Side-chain recognition between a nanobody and elongation factor 1-beta

The starting design was a 125-residue nanobody (VHH) set against elongation factor 1-beta from a Thermoplasmatales archaeon. All structures and binding effects described here were computed, and none was measured. Residues are numbered sequentially along each chain, without an antibody numbering scheme.

Target sequence: MGKVAIKFKLMPSDVSLNLESIKEQADKIMPHYAKIVKKEISPVAFGLKALFLTVVMPDQSPDEIVEKLEKIEGIESVTVEEVGLI

Starting nanobody sequence: QVQLQESGGGLVQAGGSLRLSCAASGRTSNILAVGWFRQAPGKEREFVAAIFWKTGSTKYVDSVKGRFTISRDNSKNTVYLEMNSLKPEDTAVYYCGALALDVLRNGRRVLYIYWGQGTQVTVSS

The predicted pose of the binder on its target:
């Protein structure tokens, strides 16, 4: 019944995407009930880096957040990596 | 599904050159990138080079920069790795990998990696 921390992985379609600029776009699209508490850029595969967002939100489906993040230009896929209770 | 077939491996003396080919078939329209990886005995598979479909951007591991060139033939789904100034340390099985997008029934986008069978490159001193 409390809040959860969910880690999202945002994969770009190309190495040319500036993931630092995506951090700010992520803040703008986040629903009012959710707060980004951590942003990390880390290598993943094929010379690509991914943006990882840790979000605190109510214990409910992350699907709305995934849908919003997938719409950011240059983001190819969004997956949930971890879920943790607070 | 994407199938990958490598070719062009062989035995070459140090300082020599080889060209590897990776032919992609099947559902190739959803490929985002193709890369070359290599695995020496007793080691994990390591990234060598990649080319991205949308922009033609390339990435290389530092140890091959200036010696290896990745390229693509647009009229065929074929990617090449030109290997010049080969060193004994380049000896490995070279694998082609394809990063491809699937869209699931629920509209979710998922990235998947397809692998070829590998081609042996041996560089003698």
């Amino acid at each position: 019944m409390g809040k959860v921390a969910i880690k999202f992985k945002l994969m770009p379609s190309d190495v040319s995407l500036n993931l630092e600029s995506i951090k700010e776009q992520a803040d703008k699209i986040m629903p009012h009930y959710a707060k980004i508490v951590k942003k990390e850029i880390s290598p993943v595969a094929f010379g690509l880096k991914a943006l990882f967002l840790t979000v605190v939100m109510p214990d409910q489906s992350p699907d709305e957040i995934v849908e919003k993040l997938e719409k950011i230009e240059g983001i190819e896929s969004v997956t949930v990596e971890e879920v943790g209770l607070i | 599904q994407v199938q990958l077939q490598e070719s062009g491996g062989g035995l070459v003396q140090a300082g020599g050159s080889l060209r590897l080919s990776c032919a992609a078939s099947g559902r190739t329209s959803n490929i985002l990138a193709v890369g070359w990886f290599r695995q020496a005995p007793g080691k994990e598979r390591e990234f060598v080079a990649a080319i991205f479909w949308k922009t033609g951007s390339t990435k290389y591991v530092d140890s091959v920069k200036g010696r290896f060139t990745i390229s693509r033939d647009n009229s065929k789904n074929t990617v090449y790795l030109e290997m010049n100034s080969l060193k004994p340390e380049d000896t490995a099985v070279y694998y082609c990998g394809a990063l491809a997008l699937d869209v699931l029934r629920n509209g979710r986008r998922v990235l998947y990696i397809y692998w070829g069978q590998g081609t042996q490159v041996t560089v003698s001193s």

The nanobody gathered F37 and F47 of its framework, A50 of CDR2, and L99 and I113 of CDR3 around the target's loop residue F46. Other CDR2 residues lay against the target's D14, V15 and L48, while CDR1 and CDR3 reached strand residues including M11, E76 and S77. Each variant was compared with the baseline, the best design up to that point.

The model indicated that F52→Y left the interface about as strong as before. In CDR2, tyrosine kept phenylalanine's packing against the target's D14, V15 and L48 and added a hydrogen bond to the backbone of F46. The binder's A50 lost contact with F46, which may have offset the gain. The starting design remained the baseline.

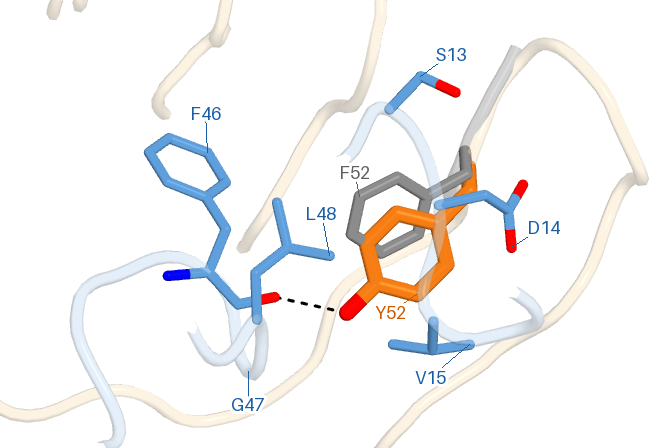
F52→Y is shown with the target's D14, V15, F46 and L48, with the old side chain gray, the new one orange and target residues blue. Here and below, any dashes link polar atoms that lie close in one sampled model; the text follows the consensus of the predictions, so the two can differ.

When R108→L was introduced into CDR3, predicted binding weakened sharply. Arginine had formed a salt bridge with the target's D63, whereas the leucine variant could not be placed on the target with confidence. A shorter, uncharged side chain presumably suited this acidic neighborhood poorly, and the mutation was dropped.

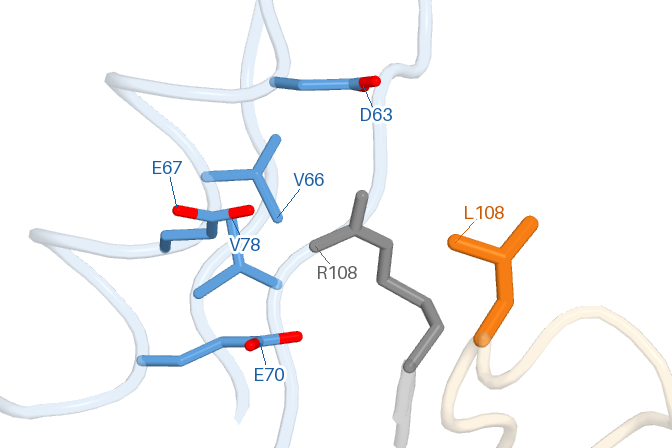
R108→L is laid onto the earlier design's pose, near the target's D63, V66 and E70.

All told, the A50→M variant was predicted to bind much like the baseline. The longer side chain still touched the target's F46 and also reached L48. Nearby, the binder's F52 gained contact with P12 and S13, T55 traded D14 for the backbone of S13, and F47 left the target's G47. These exchanges apparently balanced, and alanine stayed.

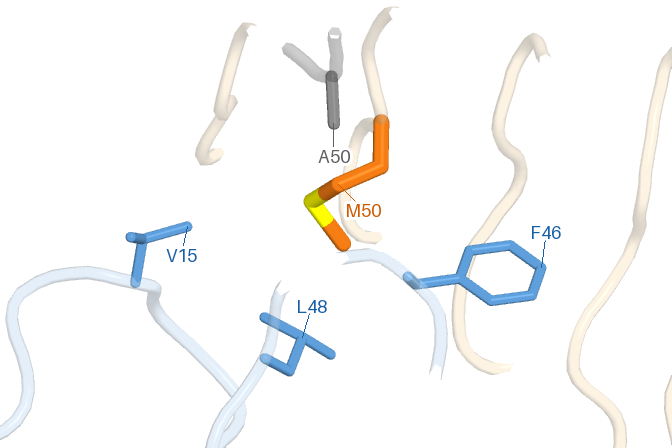
A50→M is shown with the target's V15, F46 and L48.

Computed binding with F52→N worsened greatly. The phenyl ring had covered the target's D14, V15 and L48, and with asparagine no reliable complex emerged. Since tyrosine had been tolerated, the likely fault was too little nonpolar surface to cover valine and leucine. The mutation was discarded.

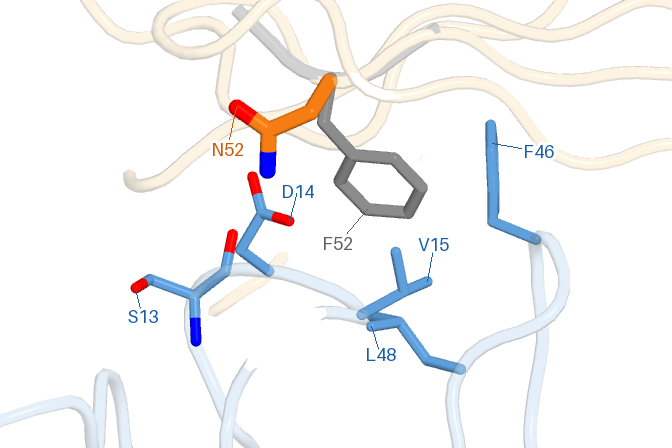
F52→N is laid onto the earlier design's pose, beside the target's D14, V15 and L48.

For A33→V, in CDR1, the prediction was improved binding. Alanine had only grazed the target's F46, while valine packed against both F46 and L48, probably filling spare room beside these hydrophobic residues. The binder's K54 also gained a salt bridge with the target's E76, which L101 no longer touched. In CDR2, F52 reached the target's S13, and T55 moved its hydrogen bond from D14 to the S13 backbone. This variant became the baseline.

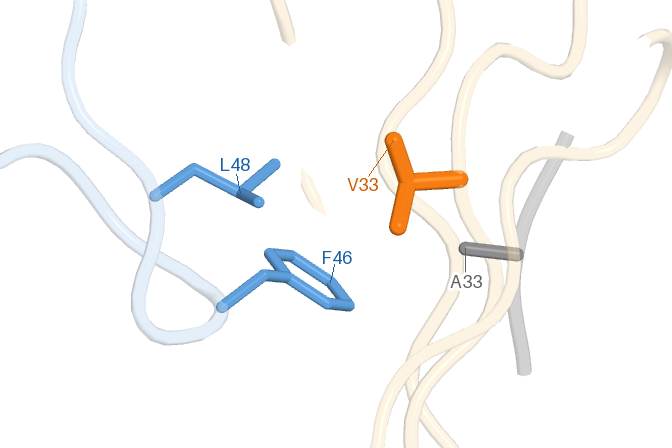
A33→V is shown with the target's F46 and L48.

According to the model, L99→G severely weakened the interface. This CDR3 leucine had been part of the cluster around the target's F46, and without it the binding position became uncertain. Glycine would be expected both to leave a cavity and to loosen the backbone, so either effect could have contributed. Leucine was retained.

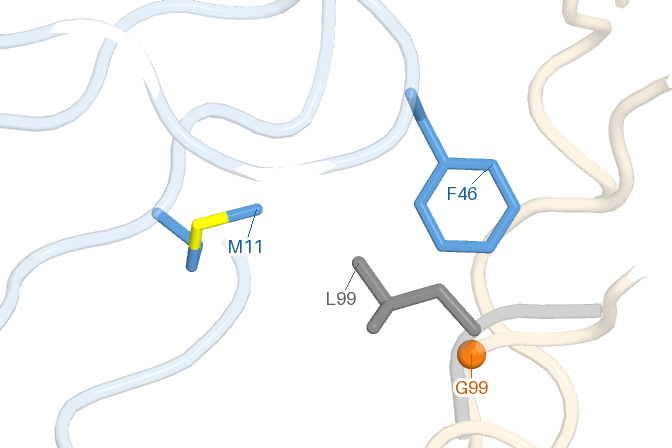
L99→G is shown with the target's M11 and F46.

When F52→M entered the baseline, predicted binding improved. Methionine kept contact with the target's S13, V15 and L48 but gave up P12 and D14, and the binder's S57 lost a hydrogen bond to D14. Those losses did not explain the gain, although a flexible nonpolar chain may have fitted this surface more comfortably than a rigid ring. M52 was carried forward with V33.

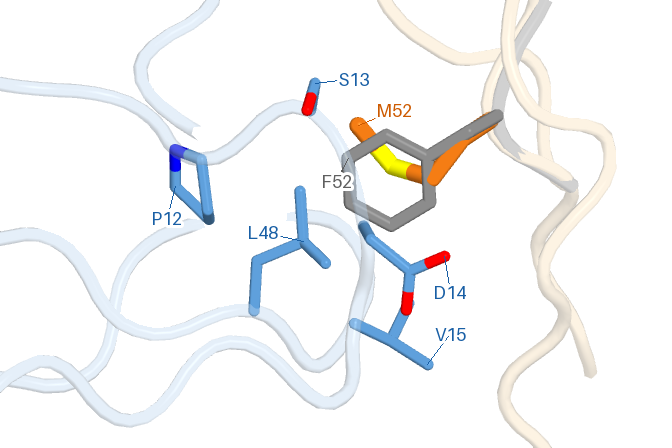
F52→M is shown with the target's P12, S13, D14, V15 and L48.

Overall, the S57→T variant was expected to bind more weakly. At this CDR2 position, serine and threonine both packed against the target's D14 and hydrogen-bonded to the backbone of V15. The contacts thus offered no explanation, though the extra methyl group may have been awkward to accommodate. Serine stayed.

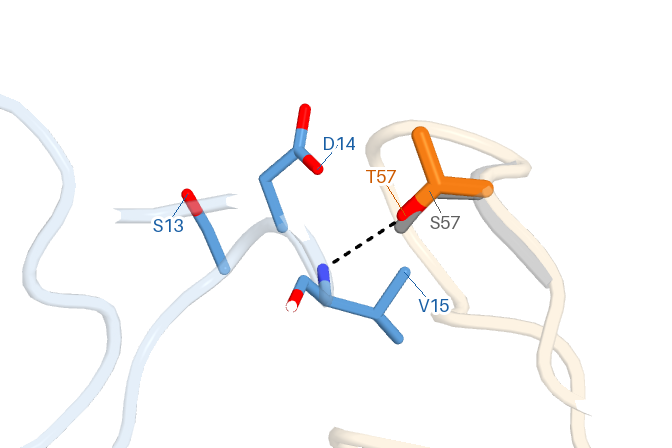
S57→T is shown with the target's S13, D14 and V15.

Modelled binding with L111→D improved. In CDR3, leucine had rested on the target's K9 and M11. Aspartate formed a salt bridge with K9 and packed against T79, despite lying near the like-charged E81. The binder's L32 and L101 also gained contact with the target's S77, and R108 with V80. Pairing with the lysine evidently outweighed any repulsion, and D111 joined the baseline.

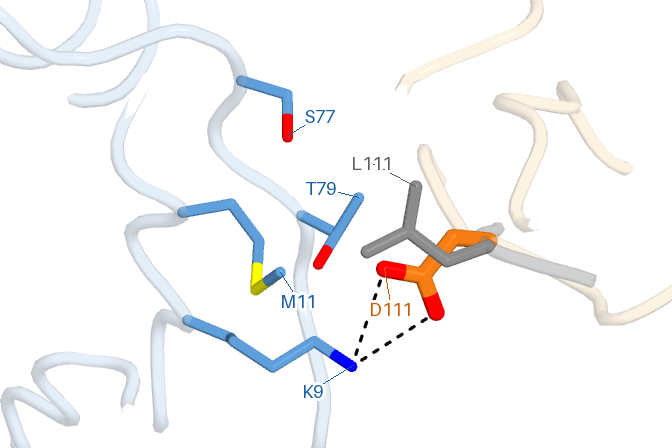
L111→D is shown with the target's K9, M11, S77 and T79.

For D111→S, the predicted consequence was weaker binding. Serine scarcely reached the target's K9 and T79, and the salt bridge was gone. Removing the negative charge near the target's E81 did not compensate, which suggested that the position needed more than a small polar group. Aspartate was kept.

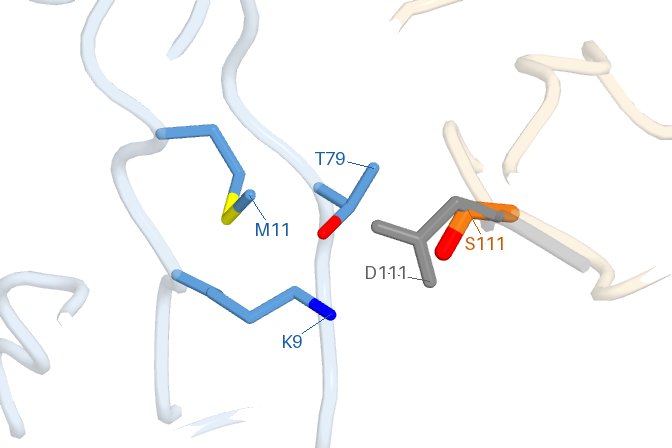
D111→S is shown with the target's K9, M11 and T79.

The model found the interface about equally strong with T55→R. In CDR2, arginine still lay against the target's S13 but lost threonine's hydrogen bond to its backbone, and it formed no salt bridge with the adjacent D14. The binder's S57 gained contact with V15, while L32 lost the target's E76. The baseline was unchanged.

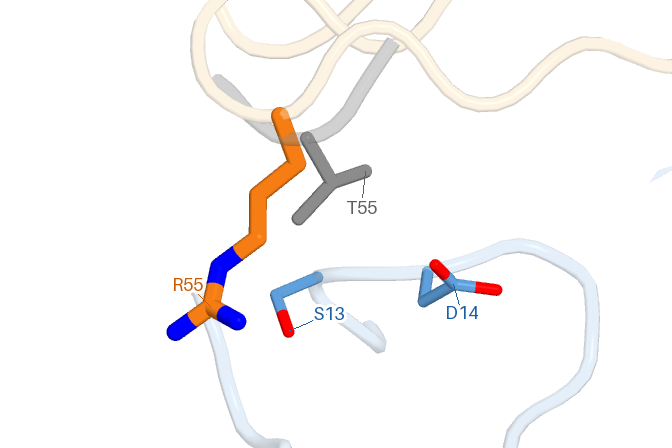
T55→R is shown with the target's S13 and D14.

When S57→L was introduced, computed binding weakened. Leucine touched the target's D14 but made no hydrogen bond to the V15 backbone. The binder's V33 lost the target's L48 and T55 lost its packing on S13, although K59 gained a hydrogen bond to the backbone of G47. Together with the threonine result, this implied little room for anything larger than serine, which was retained.

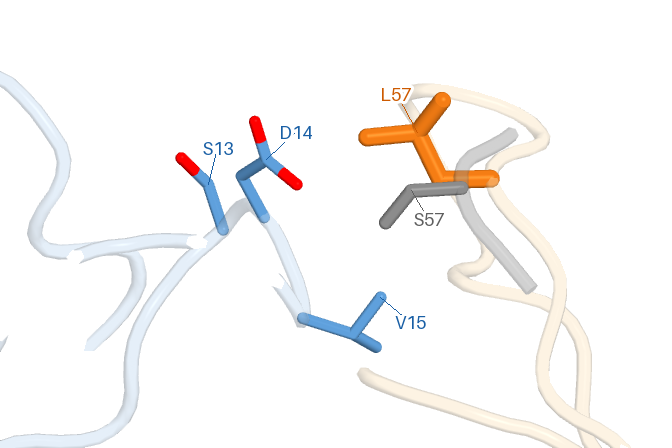
S57→L is shown with the target's S13, D14 and V15.

On balance, the T55→I variant was predicted to bind about as well as the baseline. Isoleucine replaced the hydrogen bond to the target's S13 backbone with packing across S13 and D14. The binder's S57 switched from packing on D14 to hydrogen-bonding with it, and also packed on V15. One set of contacts seemed to stand in for the other, and the mutation was not adopted.

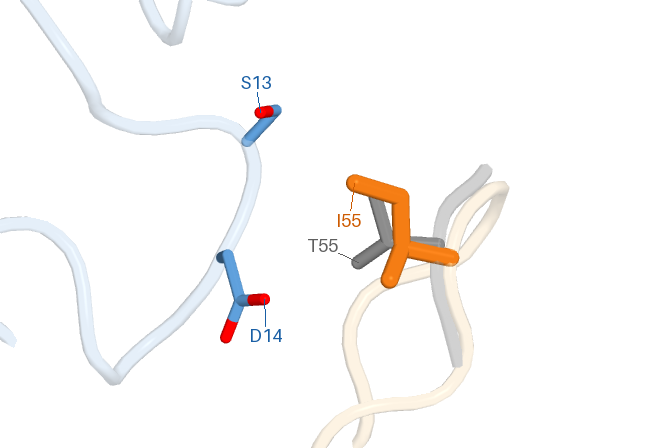
T55→I is shown with the target's S13 and D14.

Predicted binding with N106→S held steady. Neither asparagine nor serine at this CDR3 position made lasting contact with the target, so the exchange probably had little to act on. Asparagine remained.

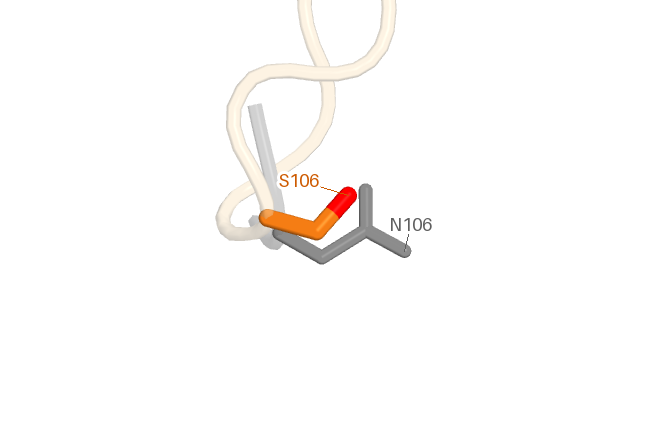
N106→S is shown with no target residue close enough to be drawn.

For T55→V, the computed result was essentially unchanged binding. Valine, close to threonine in shape but without its hydroxyl, packed on the target's S13 and D14 and made no hydrogen bond to S13. The binder's S57 again gained a hydrogen bond to D14 and packing on V15. Position 55 appeared permissive, and threonine stayed.

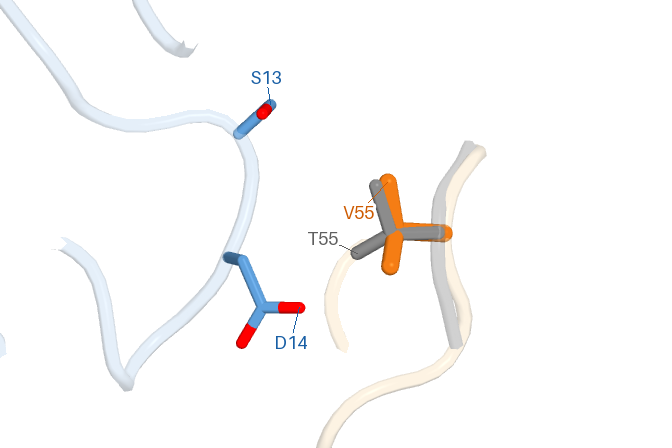
T55→V is shown with the target's S13 and D14.

In the model, T58→I left the strength of the interface about the same. Both side chains at this CDR2 position only brushed the target's V15, so the added hydrophobic surface apparently found little use. The binder's S57 gained a hydrogen bond to the target's D14, while M52 lost V15. The mutation was not kept.

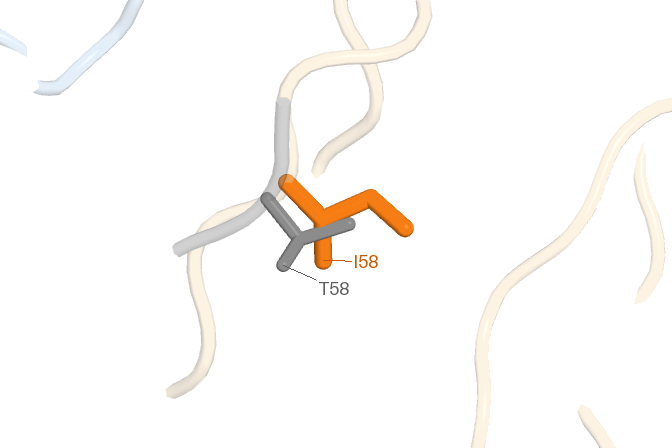
T58→I is shown with no target residue near enough to appear.

When L99→W was placed in the baseline, predicted binding weakened. Tryptophan reached beyond the target's F46 to M11, V44 and A45. However, the binder's R108 lost its packing on V80 and its hydrogen bond to the E81 backbone, and R109 lost its backbone pairing with V80. The large ring probably pushed CDR3 away from that target strand. Leucine, intermediate in size between glycine and tryptophan, was retained.

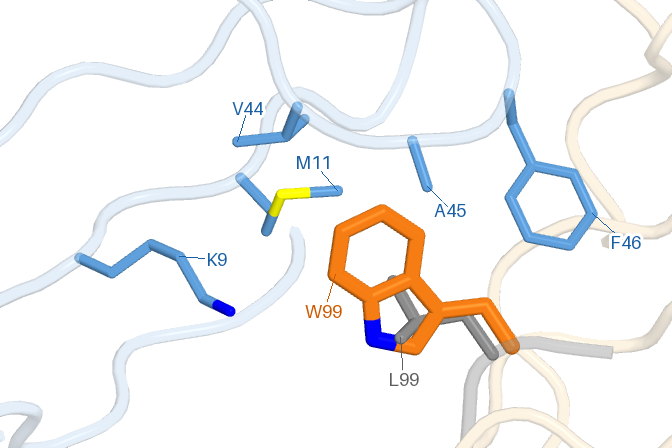
L99→W is shown with the target's M11, V44, A45 and F46.

Taken as a whole, the D111→F variant was predicted to bind far more weakly. Phenylalanine packed on the target's M11 and T79 but gave up the salt bridge with K9. The binder's L32 and L101 lost S77, and R108 lost V80, undoing contacts that had arrived with aspartate. New contacts from L32 to the target's M11 and from S57 to D14 did not make up for this. Bulk seemed a poor substitute for charge, and aspartate stayed.

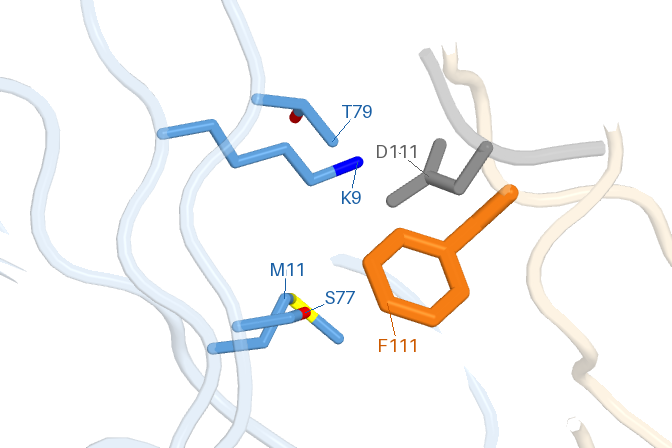
D111→F is shown with the target's K9, M11, S77 and T79.

Computed binding with L32→I improved. In CDR1, both isomers packed against the target's E76 and S77, and the only new contact was between the binder's S57 and the target's V15. That contact had also appeared in neutral variants, so the cause remained unclear, though branching closer to the backbone may have steadied the loop. This variant became the baseline.

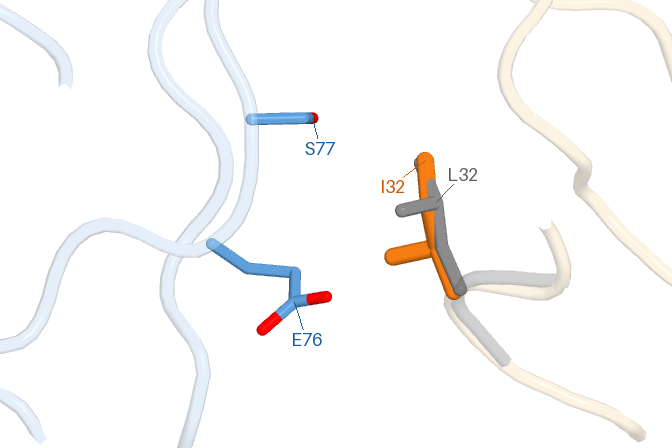
L32→I is shown with the target's E76 and S77.

The best design overall carried L32→I + A33→V + F52→M + L111→D. It was predicted to bind far better than the starting design, with a confidently modelled interface.

Final nanobody sequence: QVQLQESGGGLVQAGGSLRLSCAASGRTSNIIVVGWFRQAPGKEREFVAAIMWKTGSTKYVDSVKGRFTISRDNSKNTVYLEMNSLKPEDTAVYYCGALALDVLRNGRRVDYIYWGQGTQVTVSS

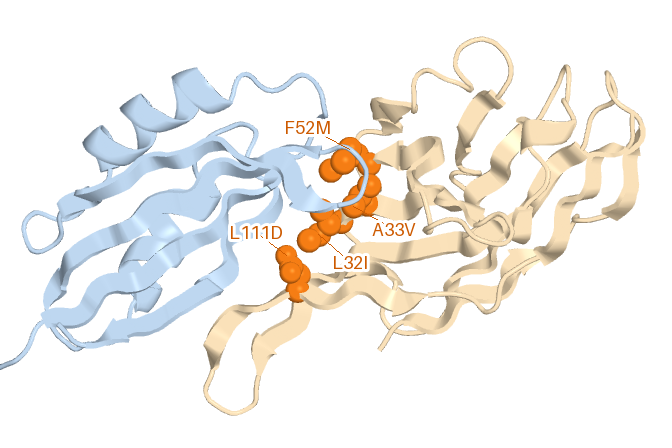
The whole final complex is shown with the target pale blue, the binder pale orange and the side chains that differ from the start as orange spheres.

On this target, the predictions favored a closely fitted hydrophobic enclosure for F46, supplied by the binder's V33, F37, F47, A50, L99 and I113. Valine outperformed alanine at position 33, and position 99 preferred leucine to either glycine or tryptophan. Beside the target's V15 and L48, binder position 52 called for a substantial, largely nonpolar side chain, with methionine best and asparagine to be avoided. Position 57 favored a small serine against the target's D14 and V15, whereas positions 55, 58 and 106 tolerated the changes tried without gaining from them.

Along the target's strands, the predictions favored isoleucine at binder position 32, against E76 and S77, and aspartate at 111, paired with K9, over leucine, serine or especially phenylalanine. Arginine was strongly preferred to leucine at 108, although in the final model it held the backbone of the target's V80 and E81 rather than its original partner, D63. The binder's K54 and R109 formed salt bridges with the target's E76 and E70, but neither was tested by mutation. The changes to avoid were those that stripped nonpolar cover from F46, V15 and L48, removed the charge at binder position 108 or 111, or added bulk at the expense of CDR3's hold on the strand around V80.